# Substitutions in a helical minibinder against an NlpC/P60 domain

The starting design was a 64-residue minibinder that laid two helices against its target, an NlpC/P60 domain-containing protein.

Target sequence: MWSDVCAKYIGRRYDAQSFNCRHLAAAAFTDLTGYDANSIFGTGDNEGKFKRLKRGDFKRLQTPPYGLCVLILRDHHGQTHVALKQGLEVLHNFGSFHFGQVCLSRWETVRDEYKDFQYWVLK

Starting design: QTEYEELLEFVKRAIKQFIEMIKEMIEKPNSPKEYRRALRKLEDAFYNLTAFVRAKFKKLAKKQ

Structure prediction before any mutation:
Amino acid sequence: MWSDVCAKYIGRRYDAQSFNCRHLAAAAFTDLTGYDANSIFGTGDNEGKFKRLKRGDFKRLQTPPYGLCVLILRDHHGQTHVALKQGLEVLHNFGSFHFGQVCLSRWETVRDEYKDFQYWVLK
Amino acid sequence: QTEYEELLEFVKRAIKQFIEMIKEMIEKPNSPKEYRRALRKLEDAFYNLTAFVRAKFKKLAKKQ
């Protein structure tokens, strides 16, 4: 369940090498769905993750879906980040956001602070 | 024991962060829109704290 998975990760410290935004998204998505997301975006560079999402079992939506999606976005420095979005909640580990740890934020807050949103769902 | 200590440390850190966010809300916003944006960030920080506390309490309750 979304709430139990969020509870597992909230407060875990950001680490650029061992537990960044991609590691969180991969681990939490795998827990939620059983789909091994580590092969998609838990490793490798940012350029490779779009190719792996397209080759994988994901499709891109033009608008945010009602249910679970992989959320890709860009900060105002141009850095690409990945998170999970369920309804109006975003589970993320964006190292520079607030506490340097896994947070559960409202979609409105993320939408105000970031740009260039992409929504990816399992086919 | 460790769960209690982790909870307490998180709450202490969150309180310190709230104080800094309130100071920024007084000093930095130059418009009603900027003020509302800052307030939303503060509200979101409370939302996150509540989620963390609920999660740790639920985990502690299961061990009893």

Helix 2 supplied most of the interface. Its Arg37, Arg40 and Lys41 faced an acidic target helix carrying Glu108, Asp112 and Glu113, while its middle crossed the target strand running from Cys103 to Arg106. Its far end reached target Ala7 and Ile10. Helix 1 leaned on the target loops around Gly11 and Phe99.

All structures and binding outcomes here were predicted by computer, and none was measured.

## Round 1: V53L

V53L had no appreciable effect on predicted binding. Neither valine nor leucine at this helix 2 position kept a contact with the target, so the extra carbon presumably had nothing to engage. The starting design remained the running best.

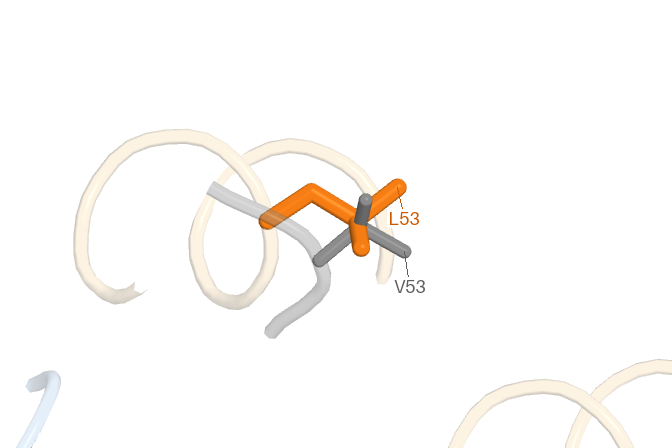
V53L, with the old side chain gray and the new one orange; target residues, blue in other close-ups, are too distant to be drawn. Dashes in these pictures mark polar contacts in a single prediction; some don't hold up in repeat predictions, and the text doesn't count them.

## Round 2: F10K

Weaker binding was computed for F10K. Phe10, on helix 1, had rested against target Gly11, and with lysine there the binder could not be placed reliably. Glycine leaves its backbone open to a flat ring, which a flexible, charged chain probably replaced poorly. Phe10 stayed.

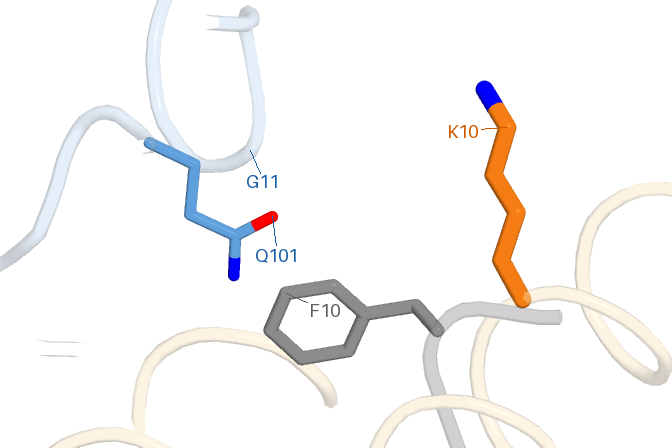
F10K, with target Gly11 and Gln101.

## Round 3: A51I

The binder with A51I was a stronger predicted hit than the running best. Ala51, on helix 2, had only grazed target Ile10 and Leu104, whereas isoleucine settled against Ala7 and Ile10, probably filling spare hydrophobic space.

Elsewhere, binder Arg40 gained contact with target Arg106, and binder Lys41 with Phe97, while the binder's Asp44 and Ala55 gave up some contacts. A51I was carried forward.

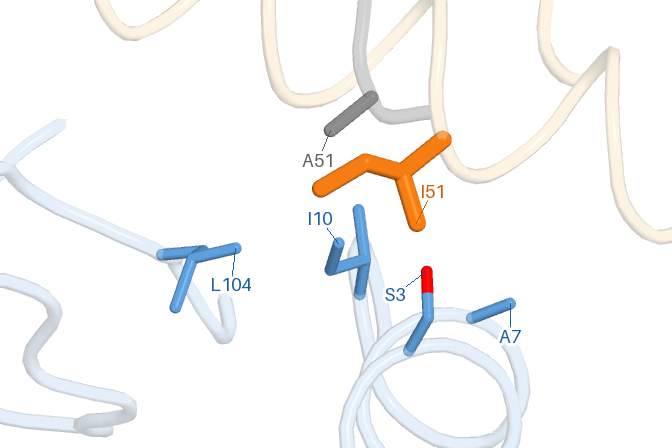
A51I, with target Ser3, Ala7, Ile10 and Leu104.

## Round 4: R13Y and D44N

R13Y and D44N were modelled together and appeared to impair binding severely. Binder Arg13, on helix 1, had hydrogen-bonded to target Gln101 and the Gly11 backbone. Asp44, on helix 2, had formed a salt bridge with target Arg106 and hydrogen bonds to its backbone and to Thr109.

The variant had no dependable binding position and was dropped. Either lost charge, with its polar contacts, could have been responsible.

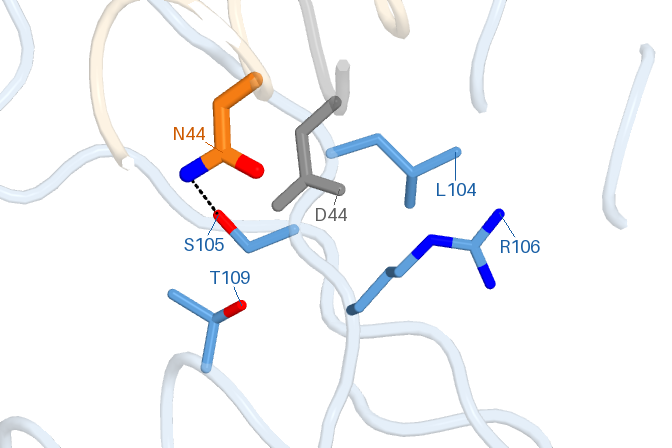
D44N, with target Leu104, Ser105, Arg106 and Thr109.

## Round 5: M21L

Introduced into the running best, M21L produced no net change in predicted binding. Met21, on helix 1, had lain against target Phe99, which the shorter leucine scarcely reached, and binder Lys41 lost touch with target Phe97. Those contacts seemed to count for little, and methionine stayed.

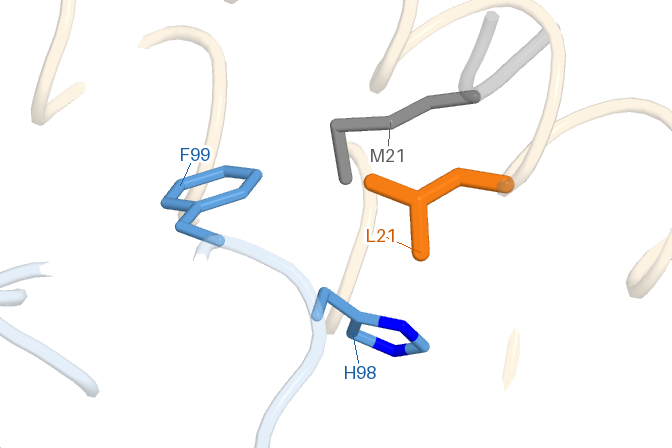
M21L, with target His98 and Phe99.

## Round 6: Q17F

Q17F probably impaired binding, according to the prediction. Gln17, on helix 1, had both leaned on target Phe99 and hydrogen-bonded to Gln101. Phenylalanine lay against target His98 and Phe99 but could not supply that bond, and the added packing apparently did not compensate. It was set aside.

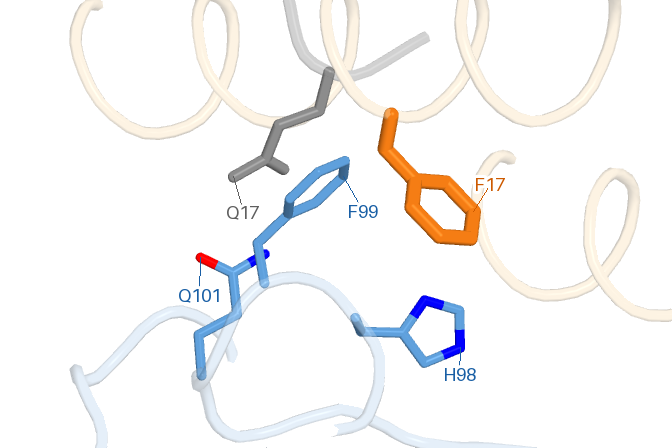
Q17F, with target His98, Phe99 and Gln101.

## Round 7: A55P

A55P weakened predicted binding. Both residues, late in helix 2, only brushed target Ala7. Binder Ile51 picked up target Cys6 and binder Lys41 lost Phe97, which hardly explained the result. Proline lacks a backbone amide hydrogen and may have strained the helix. Ala55 was retained.

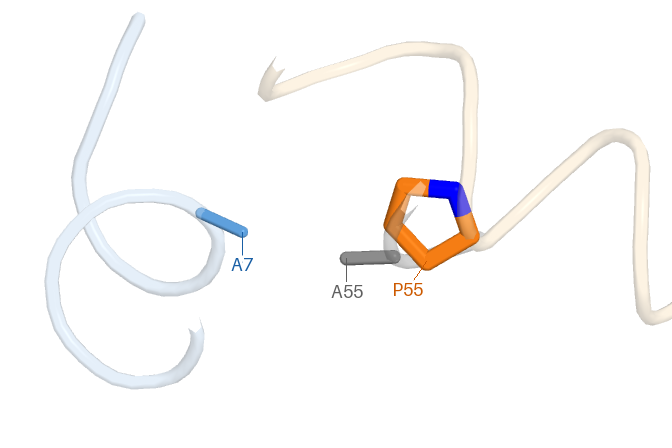
A55P, with target Ala7.

## Round 8: Y47R

Tighter binding was computed for Y47R. Tyr47, midway along helix 2, had hydrogen-bonded to target Glu89 and rested on Leu104. Arginine gave up that packing and formed a salt bridge with Glu89, suggesting that this strand carboxylate was better served by a full positive charge. Y47R joined the running best.

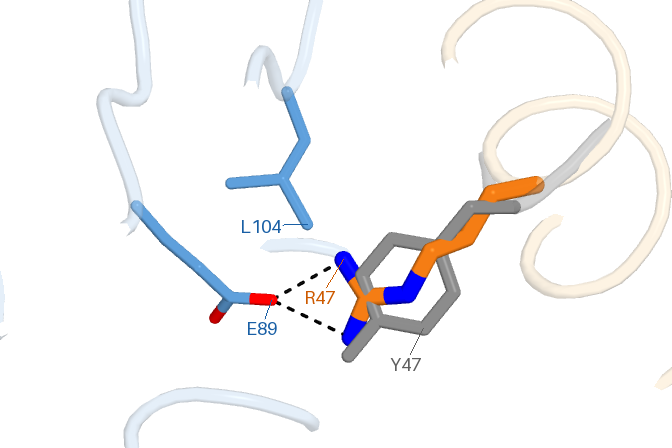
Y47R, with target Glu89 and Leu104.

## Round 9: E43A and A45I

With E43A and A45I, the binder was a weaker predicted hit than the running best. On helix 2, Ala43 lost the glutamate's salt bridge to target Arg106, while Ile45 reached target Phe99 where alanine had merely skimmed His98.

Binder Gln17 also lost its bond to target Gln101, and binder Glu20 its contact with Phe99. Isoleucine may have crowded that loop, but the effects were not separated, and the pair was discarded.

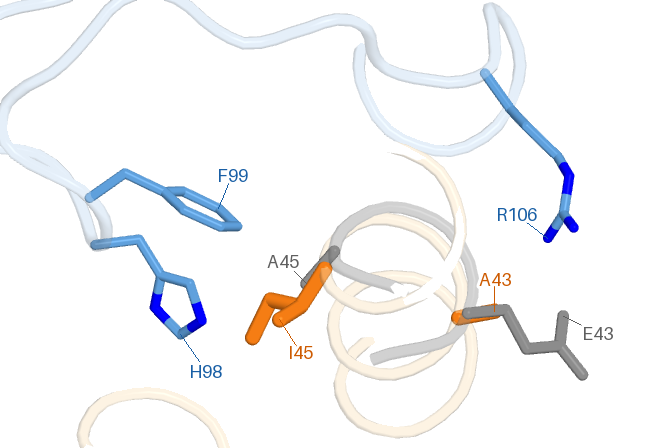
A45I and E43A, with target His98, Phe99 and Arg106.

## Round 10: R40H and D44T

Modelled as a pair, R40H and D44T appeared to impair binding. Arg40, on helix 2, had formed salt bridges with target Glu108 and Asp112, but histidine only rested against Glu108. Thr44 lost the aspartate's bonds to target Arg106 and Thr109, and binder Lys41 let go of target Glu113.

These largely neutral replacements probably could not sustain the charged network, though their separate costs were unknown. Neither was kept.

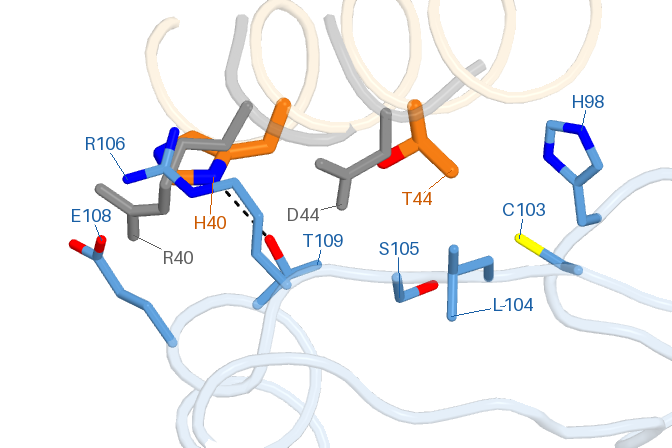
R40H and D44T, with target residues including Ser105, Arg106, Glu108 and Thr109.

## Round 11: M21L and E43A

Placed in the running best, M21L and E43A produced no net change in computed binding. Leu21 lost methionine's contacts with target His98 and Phe99, Ala43 lost the bridge to target Arg106, and binder Gln17 lost its bond to Gln101.

New contacts from binder Asn48 to target Cys103 and from binder Phe52 to target Gly11 may have offset this. The pair was not adopted.

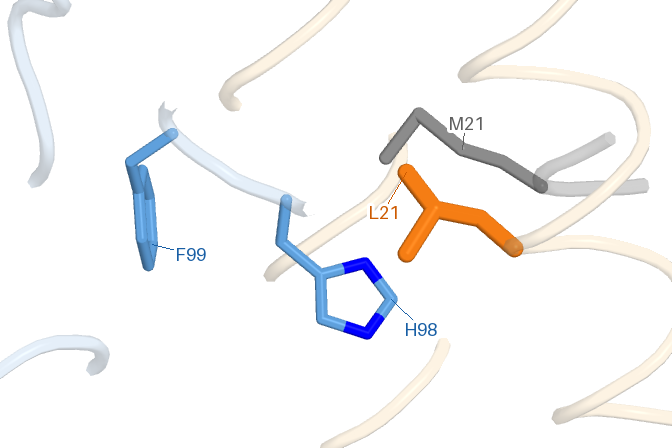
M21L, with target His98 and Phe99.

## Round 12: Q17V

Q17V probably weakened binding, as modelled. Valine still met target Phe99 but offered no hydrogen bond to Gln101. Binder Met21 also came off Phe99, although binder Asn48 gained target Cys103. Taken with Q17F, this suggested that the position benefited from glutamine's polar tip, and Gln17 stayed.

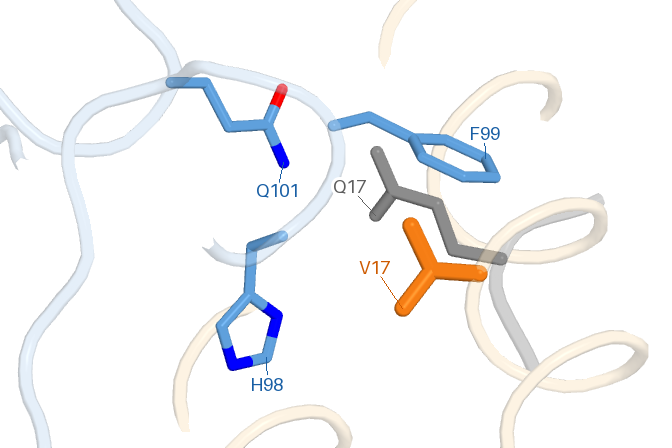
Q17V, with target His98, Phe99 and Gln101.

## Round 13: Y4E and F10Y

Y4E and F10Y together improved predicted binding. Position 4, early in helix 1, made no lasting target contact before or after, and Tyr10 sat on target Gly11 as phenylalanine had. Binder Asn48 and Phe52 gained contacts with target Cys103 and Gly11 respectively, while binder Glu20 left Phe99.

The contacts did not clearly explain the gain or assign it to either substitution. Both were carried forward.

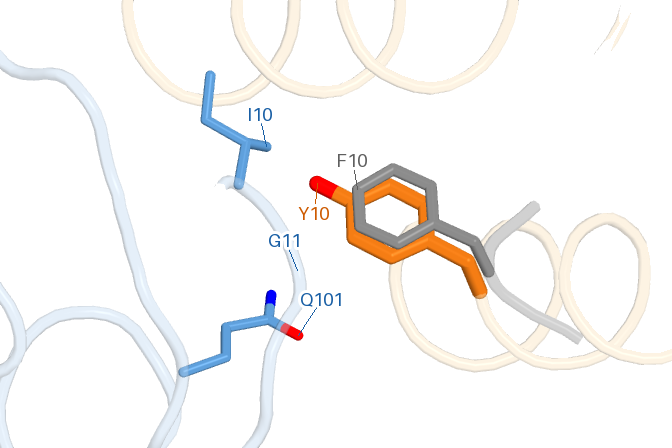
F10Y, with target Ile10, Gly11 and Gln101.

## Round 14: E20R and R37K

Essentially unaltered binding was computed for E20R with R37K. Glu20, on helix 1, had been only marginally near target Phe99, and arginine found no stable partner. Lys37 stayed against target Asp112 without the arginine's salt bridge. Both positions seemed tolerant, unless their effects cancelled, and the running best stood.

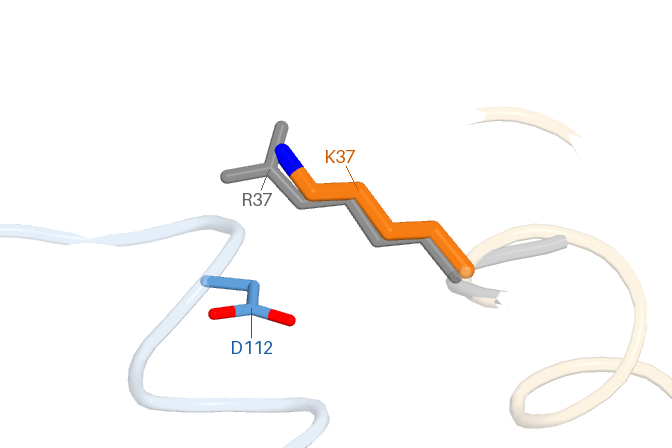
R37K, with target Asp112.

## Round 15: A14M and E43A

The binder carrying A14M and E43A was a stronger predicted hit than the running best. Met14, on helix 1, just reached target Gln101, where alanine had made no regular contact. Ala43 again surrendered the salt bridge to target Arg106.

These contacts did not account for the gain. Methionine might have improved packing between the binder's helices, but neither substitution was tried alone. Both were kept.

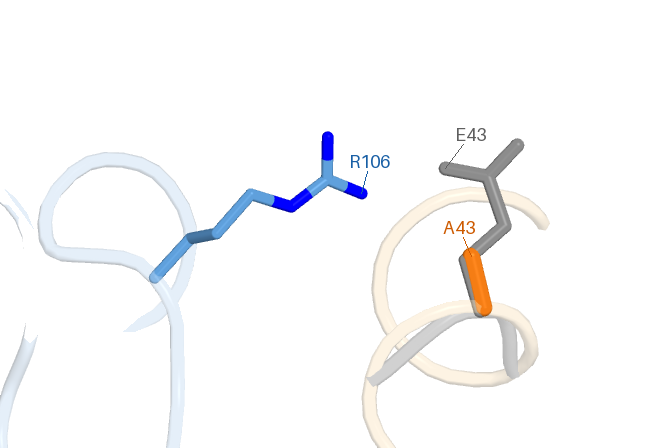
E43A, with target Arg106.

## Round 16: R13E

Modelled by itself, R13E appeared to impair binding greatly. Binder Arg13 had lain against the target's own Arg13 despite their like charges, while hydrogen-bonding to target Gln101 and the Gly11 backbone. Glutamate only brushed Gln101, and binder Arg37 lost its bridge to target Asp112.

Arginine's reach and hydrogen-bond donors probably outweighed any repulsion, and it stayed.

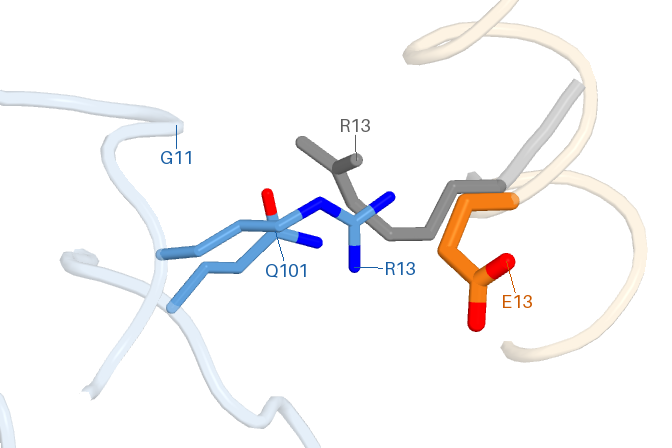
Binder R13E, with target Gly11, Arg13 and Gln101.

## Round 17: R13Y and F52T

Introduced into the running best, R13Y and F52T produced a large loss in predicted binding. Tyr13 lay against target Phe99 and Gln101 and bonded to the Phe99 backbone, but lost arginine's hydrogen bonds. On helix 2, Phe52 had covered target Ile10 and Gly11, whereas threonine hardly reached Ile10. Binder Arg37 also parted from target Asp112.

Both substitutions withdrew contacts from the target's Gly11 loop, so either could have contributed. Neither was kept.

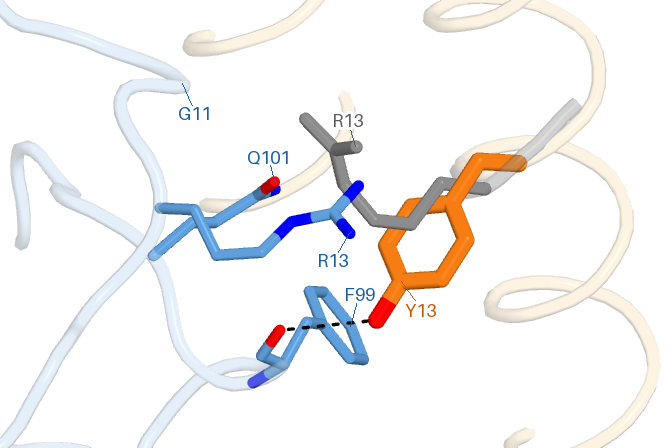
Binder R13Y, with target Gly11, Arg13, Phe99 and Gln101.

## The final design

The overall best came from round 15 and carried Y4E, F10Y, A14M, E43A, Y47R and A51I. Its predicted binding was far better than that of the starting design, and its interface was modelled with confidence.

Final design: QTEEEELLEYVKRMIKQFIEMIKEMIEKPNSPKEYRRALRKLADAFRNLTIFVRAKFKKLAKKQ

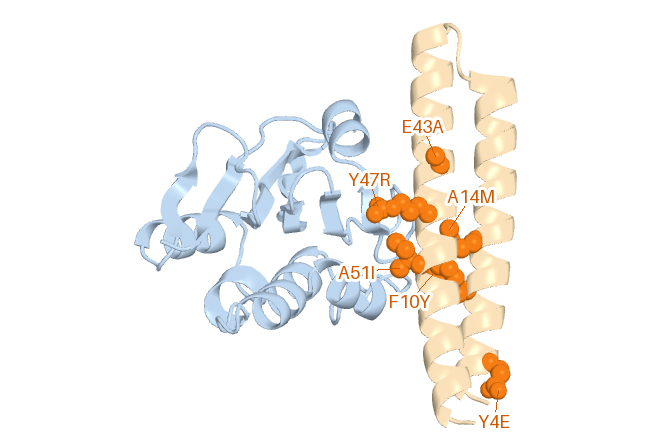
The whole final complex, with the target pale blue, the binder pale orange and the side chains that differ from the start as orange spheres.

## What this target wants from a binder

Along helix 2, the predictions favored matched charges followed by hydrophobic bulk. The binder's basic Arg37, Arg40 and Lys41 met the acidic target helix, with lysine apparently tolerated at 37. A carboxylate at binder position 44 engaged target Arg106 and Thr109, arginine at 47 paired with target Glu89, and Asn48 bonded to the backbone of target Leu104. Binder Ile51 and Phe52 then covered the patch formed by target Ala7, Ile10 and Gly11. Of these preferences, only Arg47 and Ile51 were isolated by single substitutions.

On helix 1, the predictions favored an aromatic ring at 10 over target Gly11, arginine at 13 bonding to that glycine's backbone and to Gln101, and glutamine at 17 reaching target Phe99 and Gln101.

They argued against lysine at binder position 10, glutamate at 13, nonpolar replacements at 17 and proline at 55. Every paired change that removed binder Arg13, Arg40, Asp44 or Phe52 also lowered predicted binding, so those side chains looked worth preserving, even where a like charge sat nearby.